Researcher: The target is a CheW-like domain-containing protein from Halodesulfovibrio.

Target sequence: MLTQTSSQAFKKIFTFSAGSETFGLPLHLLHEVIYPEHITRVPKAPSFMAGILTYGSETISVLDISKKLCLAAPSIRVHHPAIIINTSIEGKITQLALLVERFGKIVQYKSSEVMKRKNIPFNSSTAKSTATGQPSASYIQSREAIRKFVSEELYRAGVRIRLLNETTLFSLDELT

Starting minibinder: MSRRSRSALERLLDPPLNMFGKIMAGWLLKEAREAYARTGSERDRRKIEIIEKKFAREGITYRQLLELVERV

Co-folded model of the target and the binder:
Amino acid sequence: MLTQTSSQAFKKIFTFSAGSETFGLPLHLLHEVIYPEHITRVPKAPSFMAGILTYGSETISVLDISKKLCLAAPSIRVHHPAIIINTSIEGKITQLALLVERFGKIVQYKSSEVMKRKNIPFNSSTAKSTATGQPSASYIQSREAIRKFVSEELYRAGVRIRLLNETTLFSLDELT
Amino acid sequence: MSRRSRSALERLLDPPLNMFGKIMAGWLLKEAREAYARTGSERDRRKIEIIEKKFAREGITYRQLLELVERV
Repeated sequence: MLTQTSSQAFKKIFTFSAGSETFGLPLHLLHEVIYPEHITRVPKAPSFMAGILTYGSETISVLDISKKLCLAAPSIRVHHPAIIINTSIEGKITQLALLVERFGKIVQYKSSEVMKRKNIPFNSSTAKSTATGQPSASYIQSREAIRKFVSEELYRAGVRIRLLNETTLFSLDELT
Repeated sequence: MSRRSRSALERLLDPPLNMFGKIMAGWLLKEAREAYARTGSERDRRKIEIIEKKFAREGITYRQLLELVERV
């Protein structure tokens, strides 16, 4: 029996924004979107770890996606959404919160609609490095993060959606 | 657990910790120990006590957490 949910015919993602970019992750990771009132900071943790919060019956970690991807930091204060995901890390289902600028939407696409990482001119869409403040170093760090964590790209209604590789991004080595 | 002095840290750590929750709590312990070494304050000593009791309750050793935290 062939269905629209066939793993080879159609794929579903949820999208979100960070650093003026749009990203996607597989829909099956998505559990809930919340707006946390307080995140407890952990000063000794890497800067991309925003802290910890209590969610449901657990205390979970909060990953700042913009900082992990070396994107321009929004001037925040925020009431930014946190996307609660369930992902596999080291063979264990692990719940994380992803702090993003905005939750986007659910998108369905076919594998034939994507461009692979090696063939994507990531840097050409914003070819000018920001020569201000964080000129080449900031641009280089962001380019390296995108090359490491974005596996494919997809376009919908003129918007580029960068598909994150969750296995690479949510690994013990990358989050410690 | 003190009935009135239940701190924000005690409440934060009351639920079970998943893998990264344990790692983050390990970094909190490291910070508290460093602060106590500088200040000697009862406030910092109590933070250490709260976190260590949580680790004991969950069967976590500090050495195991340091190994995870310092792998990268």

Modeller: All structures and outcomes here are computed predictions, not measurements.

Researcher: What does M1S+D14A+M19P do to the binder?

Modeller: Predicted binding is greatly reduced. Binder M19, in helix 2, originally rests against target I89, while loop residues M1 and D14 have no steady partner. The mutant cannot be placed reliably, so contacts do not reveal which change hurts.

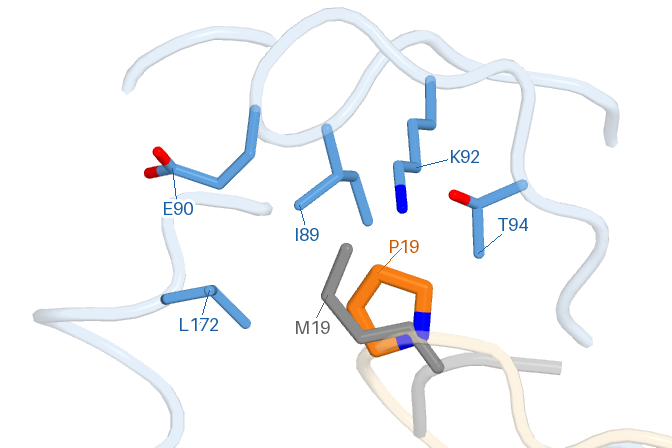
M19P near target I89, K92 and T94, with the old side chain gray, the new one orange and target residues blue. Dashes in these pictures mark polar contacts in a single prediction; the text goes by what most predictions agree on, which may be fewer bonds.

Researcher: And L17V+L28Y+E31D+L68I?

Modeller: Again, predicted binding is sharply reduced. In the incumbent, binder L17 meets target T59, L28 meets target V42, and E31 lies against target P43 and K44. Tyrosine might crowd that patch, but the mutant has no dependable pose to confirm it.

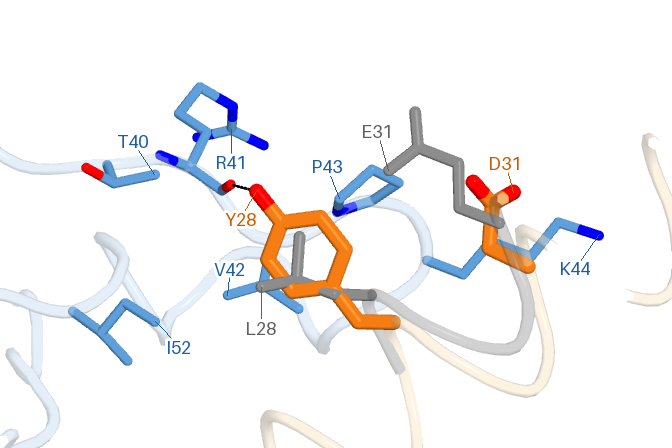
L28Y+E31D beside target V42, P43 and K44.

Researcher: How does P16Q+N18H+F20H+L68F fare?

Modeller: Predicted binding is reduced, and the placement becomes uncertain. Binder F20 in helix 2 normally sits among target I89, L96, L172 and L175, while binder N18 hydrogen-bonds to the target Q95 backbone. Polar histidine plausibly suits those greasy residues less well than phenylalanine.

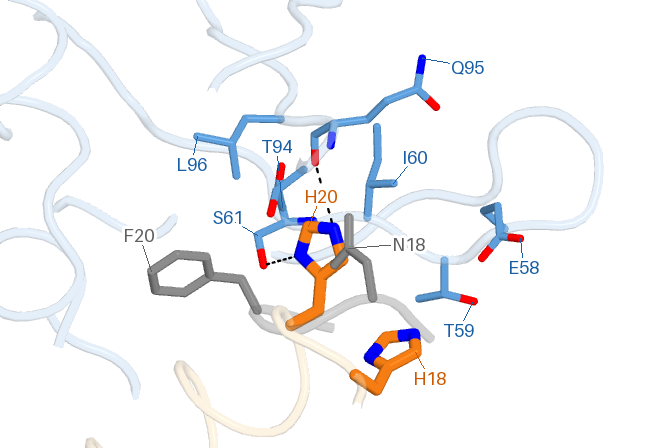
F20H+N18H near target S61, Q95 and L96.

Researcher: What about G21T+I23L+L68K?

Modeller: Predicted binding is improved, making this the incumbent. Binder G21 in helix 2 only grazes target T59 and S61, whereas threonine brings a hydroxyl and hydrogen-bonds with both. That may outweigh the lost backbone bond between binder P16 and target T59. Binder L23 and K68 make only glancing contact, though threonine's contribution is not isolated.

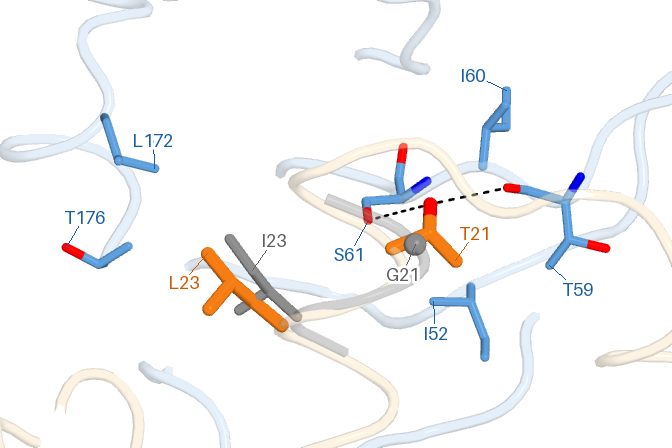
G21T+I23L near target T59, S61 and T176.

Researcher: Next, L17R+M24V+L28Y+E34K?

Modeller: This leaves predicted binding much reduced, with no trustworthy pose. Binder M24 reaches target V42, A45, M49, G51 and I52, a surface that shorter valine may not span. E34K also replaces the salt-bridge partner of target K44 with a like charge, which could repel it.

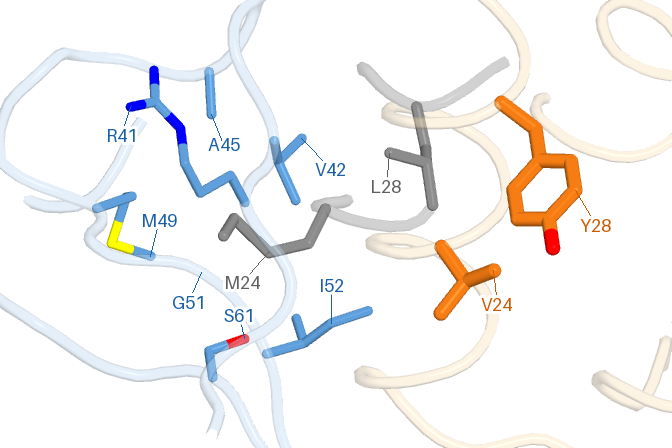
M24V+L28Y overlaid on the earlier pose, near target V42, M49 and I52.

Researcher: What happens with L17S+F20V+M24F+W27M?

Modeller: Predicted binding is strongly reduced. Binder F20 and M24 cover hydrophobic target surface, and W27 lies along target K44, A45 and P46. All three stay nonpolar, so shape may matter, but binder L17 changes too and the new arrangement is unresolved.

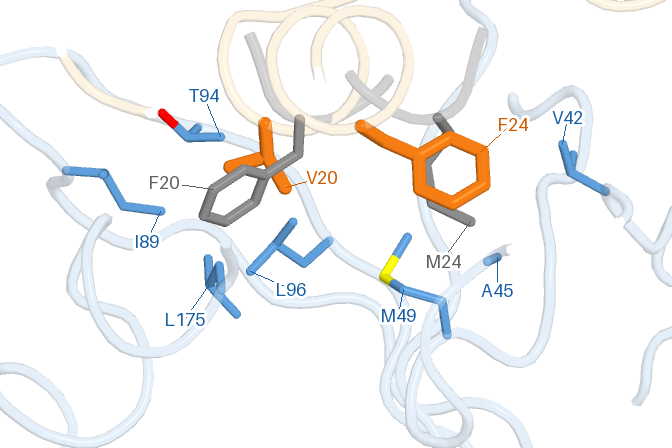
M24F+F20V among target V42, M49, I89 and L96.

Researcher: And P15K+W27H?

Modeller: The pair greatly reduces predicted binding. Binder P15 sits in a loop against target S57 and E58. Lysine could loosen that loop, and histidine offers target A45 and P46 less nonpolar surface than tryptophan. Without a reliable pose, both remain inferences.

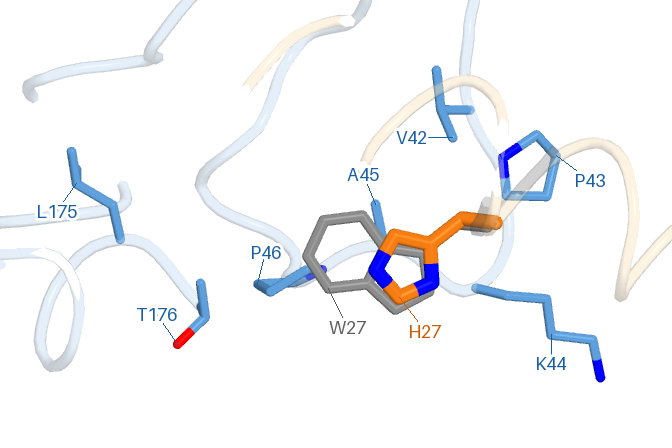
W27H beside target K44, A45 and P46.

Researcher: How about F20Q+T21G+W27Y+R71E?

Modeller: Predicted binding is reduced. Binder Q20 keeps the backbone bond to target S61 but loses target I89 and L172. Glycine gives up threonine's hydrogen bonds, and R71E removes one to target T176. Binder Y27 still covers target K44 to P46, so the other changes look likelier causes.

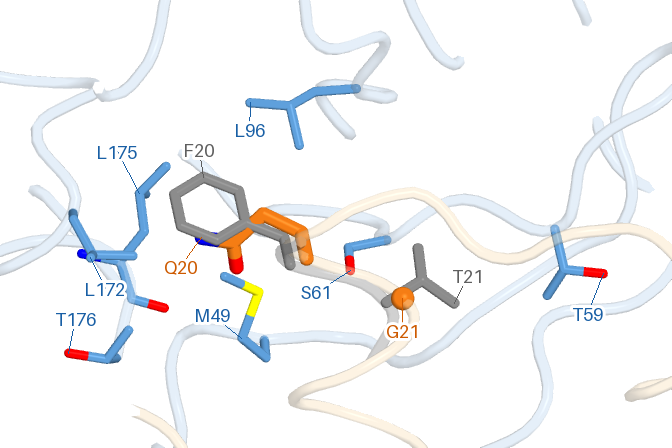
F20Q+T21G near target T59, S61, L96 and L172.

Researcher: What comes of P15Q+E31R?

Modeller: Predicted binding is heavily reduced, and no clear pose emerges. Binder E31 in helix 2 adjoins target K44, where arginine would put positive charge beside positive charge. Losing the loop's rigid proline may also contribute.

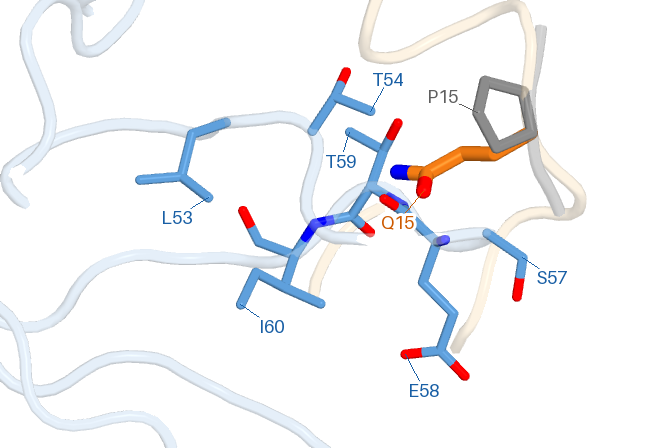
P15Q overlaid on the earlier pose, near target S57 and E58.

Researcher: And L12Y+N18D+M19F+R71Y?

Modeller: Here too predicted binding is greatly reduced. Binder L12 in helix 1 nestles against target T40, I52, L53 and T59. Aspartate at binder position 18 lacks the amide hydrogen that asparagine can donate to the target Q95 backbone. With placement uncertain, neither that loss nor added bulk can be singled out.

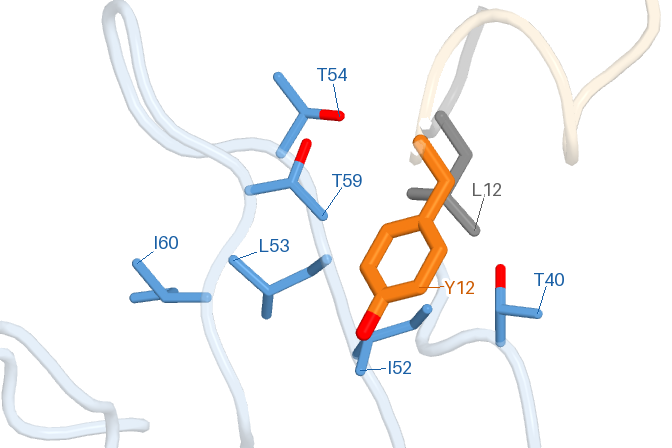
L12Y overlaid on the earlier pose, near target T40, I52 and T59.

Researcher: What does F20I+W27F, within helix 2, do?

Modeller: Predicted binding is greatly improved, and both changes carry forward. Binder I20 retains target I89, L96 and L175, and F27 retains target K44, A45 and P46. Smaller hydrophobic side chains may let the helix settle better, and binder L23 gains target T176. Still, other contacts disappear, so the size of the gain is unexplained.

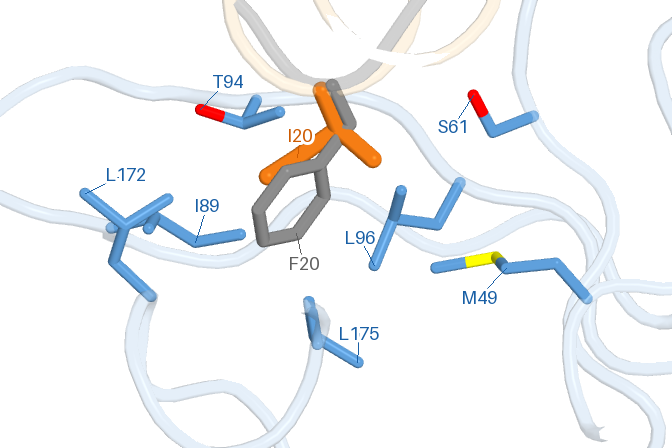
F20I among target I89, L96 and L175.

Researcher: And S5Y+R11Q, near the binder's N-terminus?

Modeller: This improves predicted binding and becomes the incumbent. Neither old residue has a steady partner. Now binder Y5 touches target H38, while Q11 hydrogen-bonds to target T40, T54 and T59 and leans on I52. A neutral amide seems well suited to this threonine-rich surface, although binder L12 loses target T40 and T59.

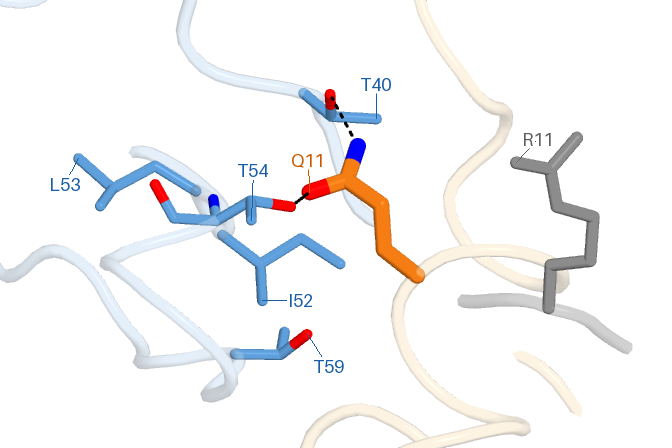
R11Q near target T40, T54 and T59, with the old binder overlaid on the new pose.

Researcher: What about L12Y+I20L+K30L?

Modeller: Predicted binding is sharply reduced, even though binder Y12 and L20 gain contacts and L30 still meets target K44. Binder Y5 loses target H38, and Q11 loses target T40 and I52. The bulky new tyrosine may displace its neighbour Q11.

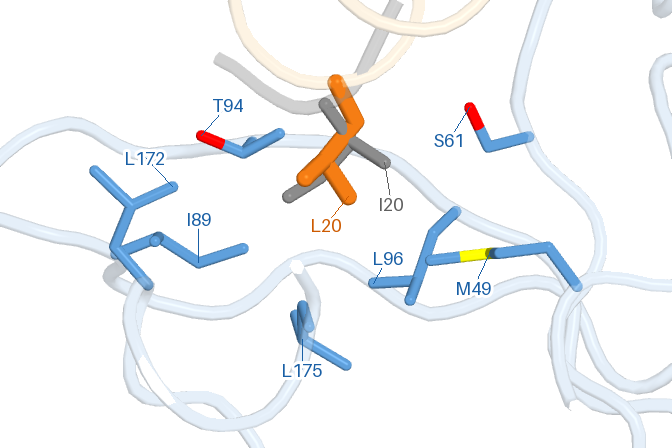
I20L near target I89, T94 and L96.

Researcher: And R6K+I20L+F27L?

Modeller: That reduces predicted binding. R6K drops a hydrogen bond to target T54. Binder L27 touches target V42 and A45 but gives up K44 and P46, and binder K30 and E31 also lose close contact with that lysine. A flat ring probably covers this stretch better, though I20L may share the blame.

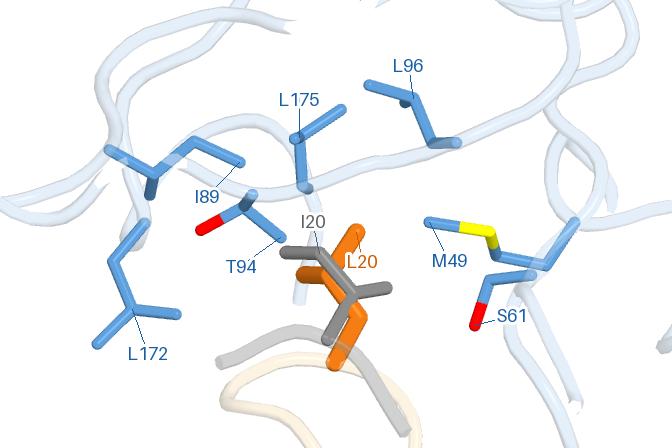
I20L near target S61, L96 and L175.

Researcher: How does N18S+E31L turn out?

Modeller: Predicted binding is much reduced. The shorter serine loses the hydrogen bond to the target Q95 backbone, and leucine cannot keep the salt bridge to target K44. Binder Y5 and Q11 lose contacts as well, suggesting that these polar links help position the whole binder.

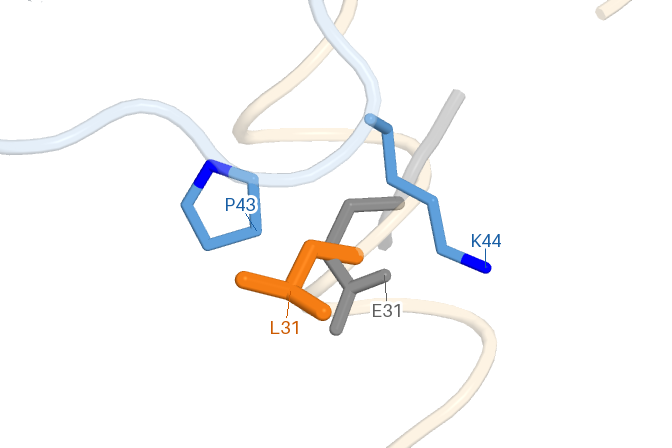
E31L beside target P43 and K44.

Researcher: What of M19P+I20F+E31D+A56E?

Modeller: Predicted binding is improved, and all four are kept. Binder P19 trades target E90 for I89 and T94 while keeping K92. The restored F20 reaches further than isoleucine, adding target M49, L63, L96, F170 and L172 and a backbone bond to S61. Binder D31 preserves the salt bridge, and E56 has no steady contact. Fuller hydrophobic burial may explain the gain. M19P and E31D also appear in earlier losing mutants, so a loss need not condemn every change in it.

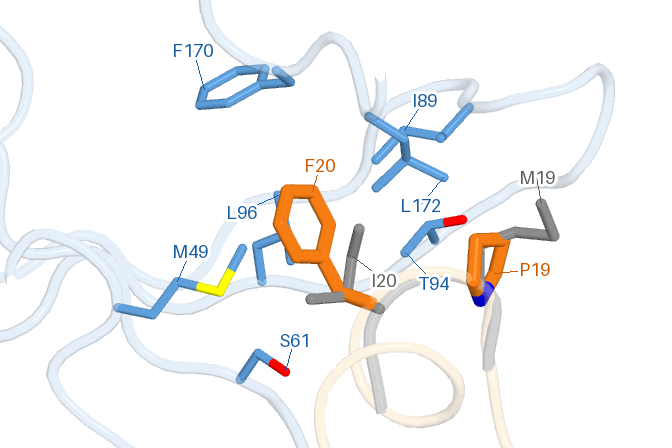
I20F+M19P among target M49, I89, T94 and F170.

Researcher: And S7P+P15G+L28V+D31E?

Modeller: Predicted binding is strongly reduced. Binder G15 loses proline's contact with target E58, and E31 touches target K44 without the salt bridge. Binder N18 and F20 lose their hydrogen bonds to target Q95 and S61. Flexible glycine may unsettle the loop; glutamate alone is a weaker explanation, since earlier incumbents carry it.

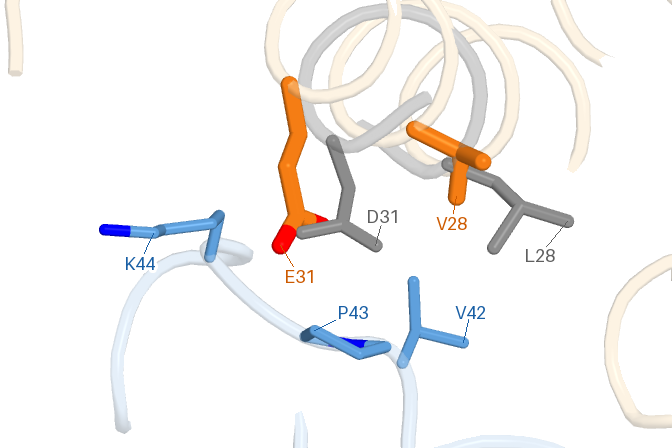
D31E+L28V beside target V42, P43 and K44.

Researcher: What does Y5R+F27D+E34D give?

Modeller: Greatly reduced predicted binding, with no dependable pose. Binder F27 covers target K44, A45, P46 and M49, a largely nonpolar surface where burying aspartate is probably costly. The other changes may disturb the contact with target H38 and a salt bridge to target K44.

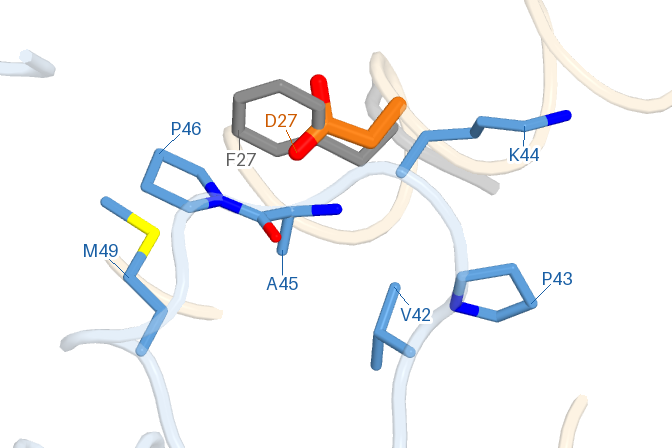
F27D overlaid on the earlier pose, near target K44, P46 and M49.

Researcher: Which design is best overall?

Modeller: The incumbent carrying S5Y+R11Q+M19P+G21T+I23L+W27F+E31D+A56E+L68K, whose predicted binding is greatly improved over the start, with a confidently modelled interface.

Final sequence: MSRRYRSALEQLLDPPLNPFTKLMAGFLLKDAREAYARTGSERDRRKIEIIEKKFEREGITYRQLLEKVERV

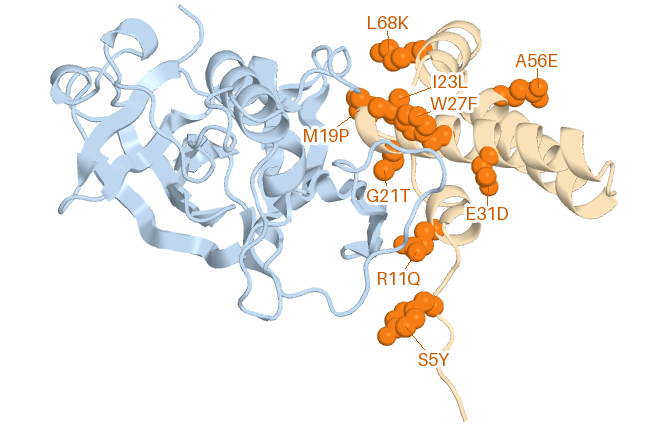
The final complex, with the target pale blue, the binder pale orange and side chains that differ from the start as orange spheres.

Researcher: So what does this target want from a binder?

Modeller: The predictions favor a hydrophobic face on helix 2: phenylalanine or isoleucine at binder position 20 against target I89 and its neighbours, methionine at 24 against target M49 and I52, and phenylalanine at 27 over target K44 to P46.

Around that core, they favor binder Q11 for the target's threonines, N18 for the target Q95 backbone, T21 beside target T59, and acidic residues at 31 and 34 for target K44. Binder Y5, L12, P15 and P19 supply further contacts.

They disfavor polar residues at binder position 20, loss of the large nonpolar ring at 27, positive charge at 31 or 34, tyrosine at 12 or 28, and replacing P15. Because every mutant combines changes, each of these preferences remains an inference.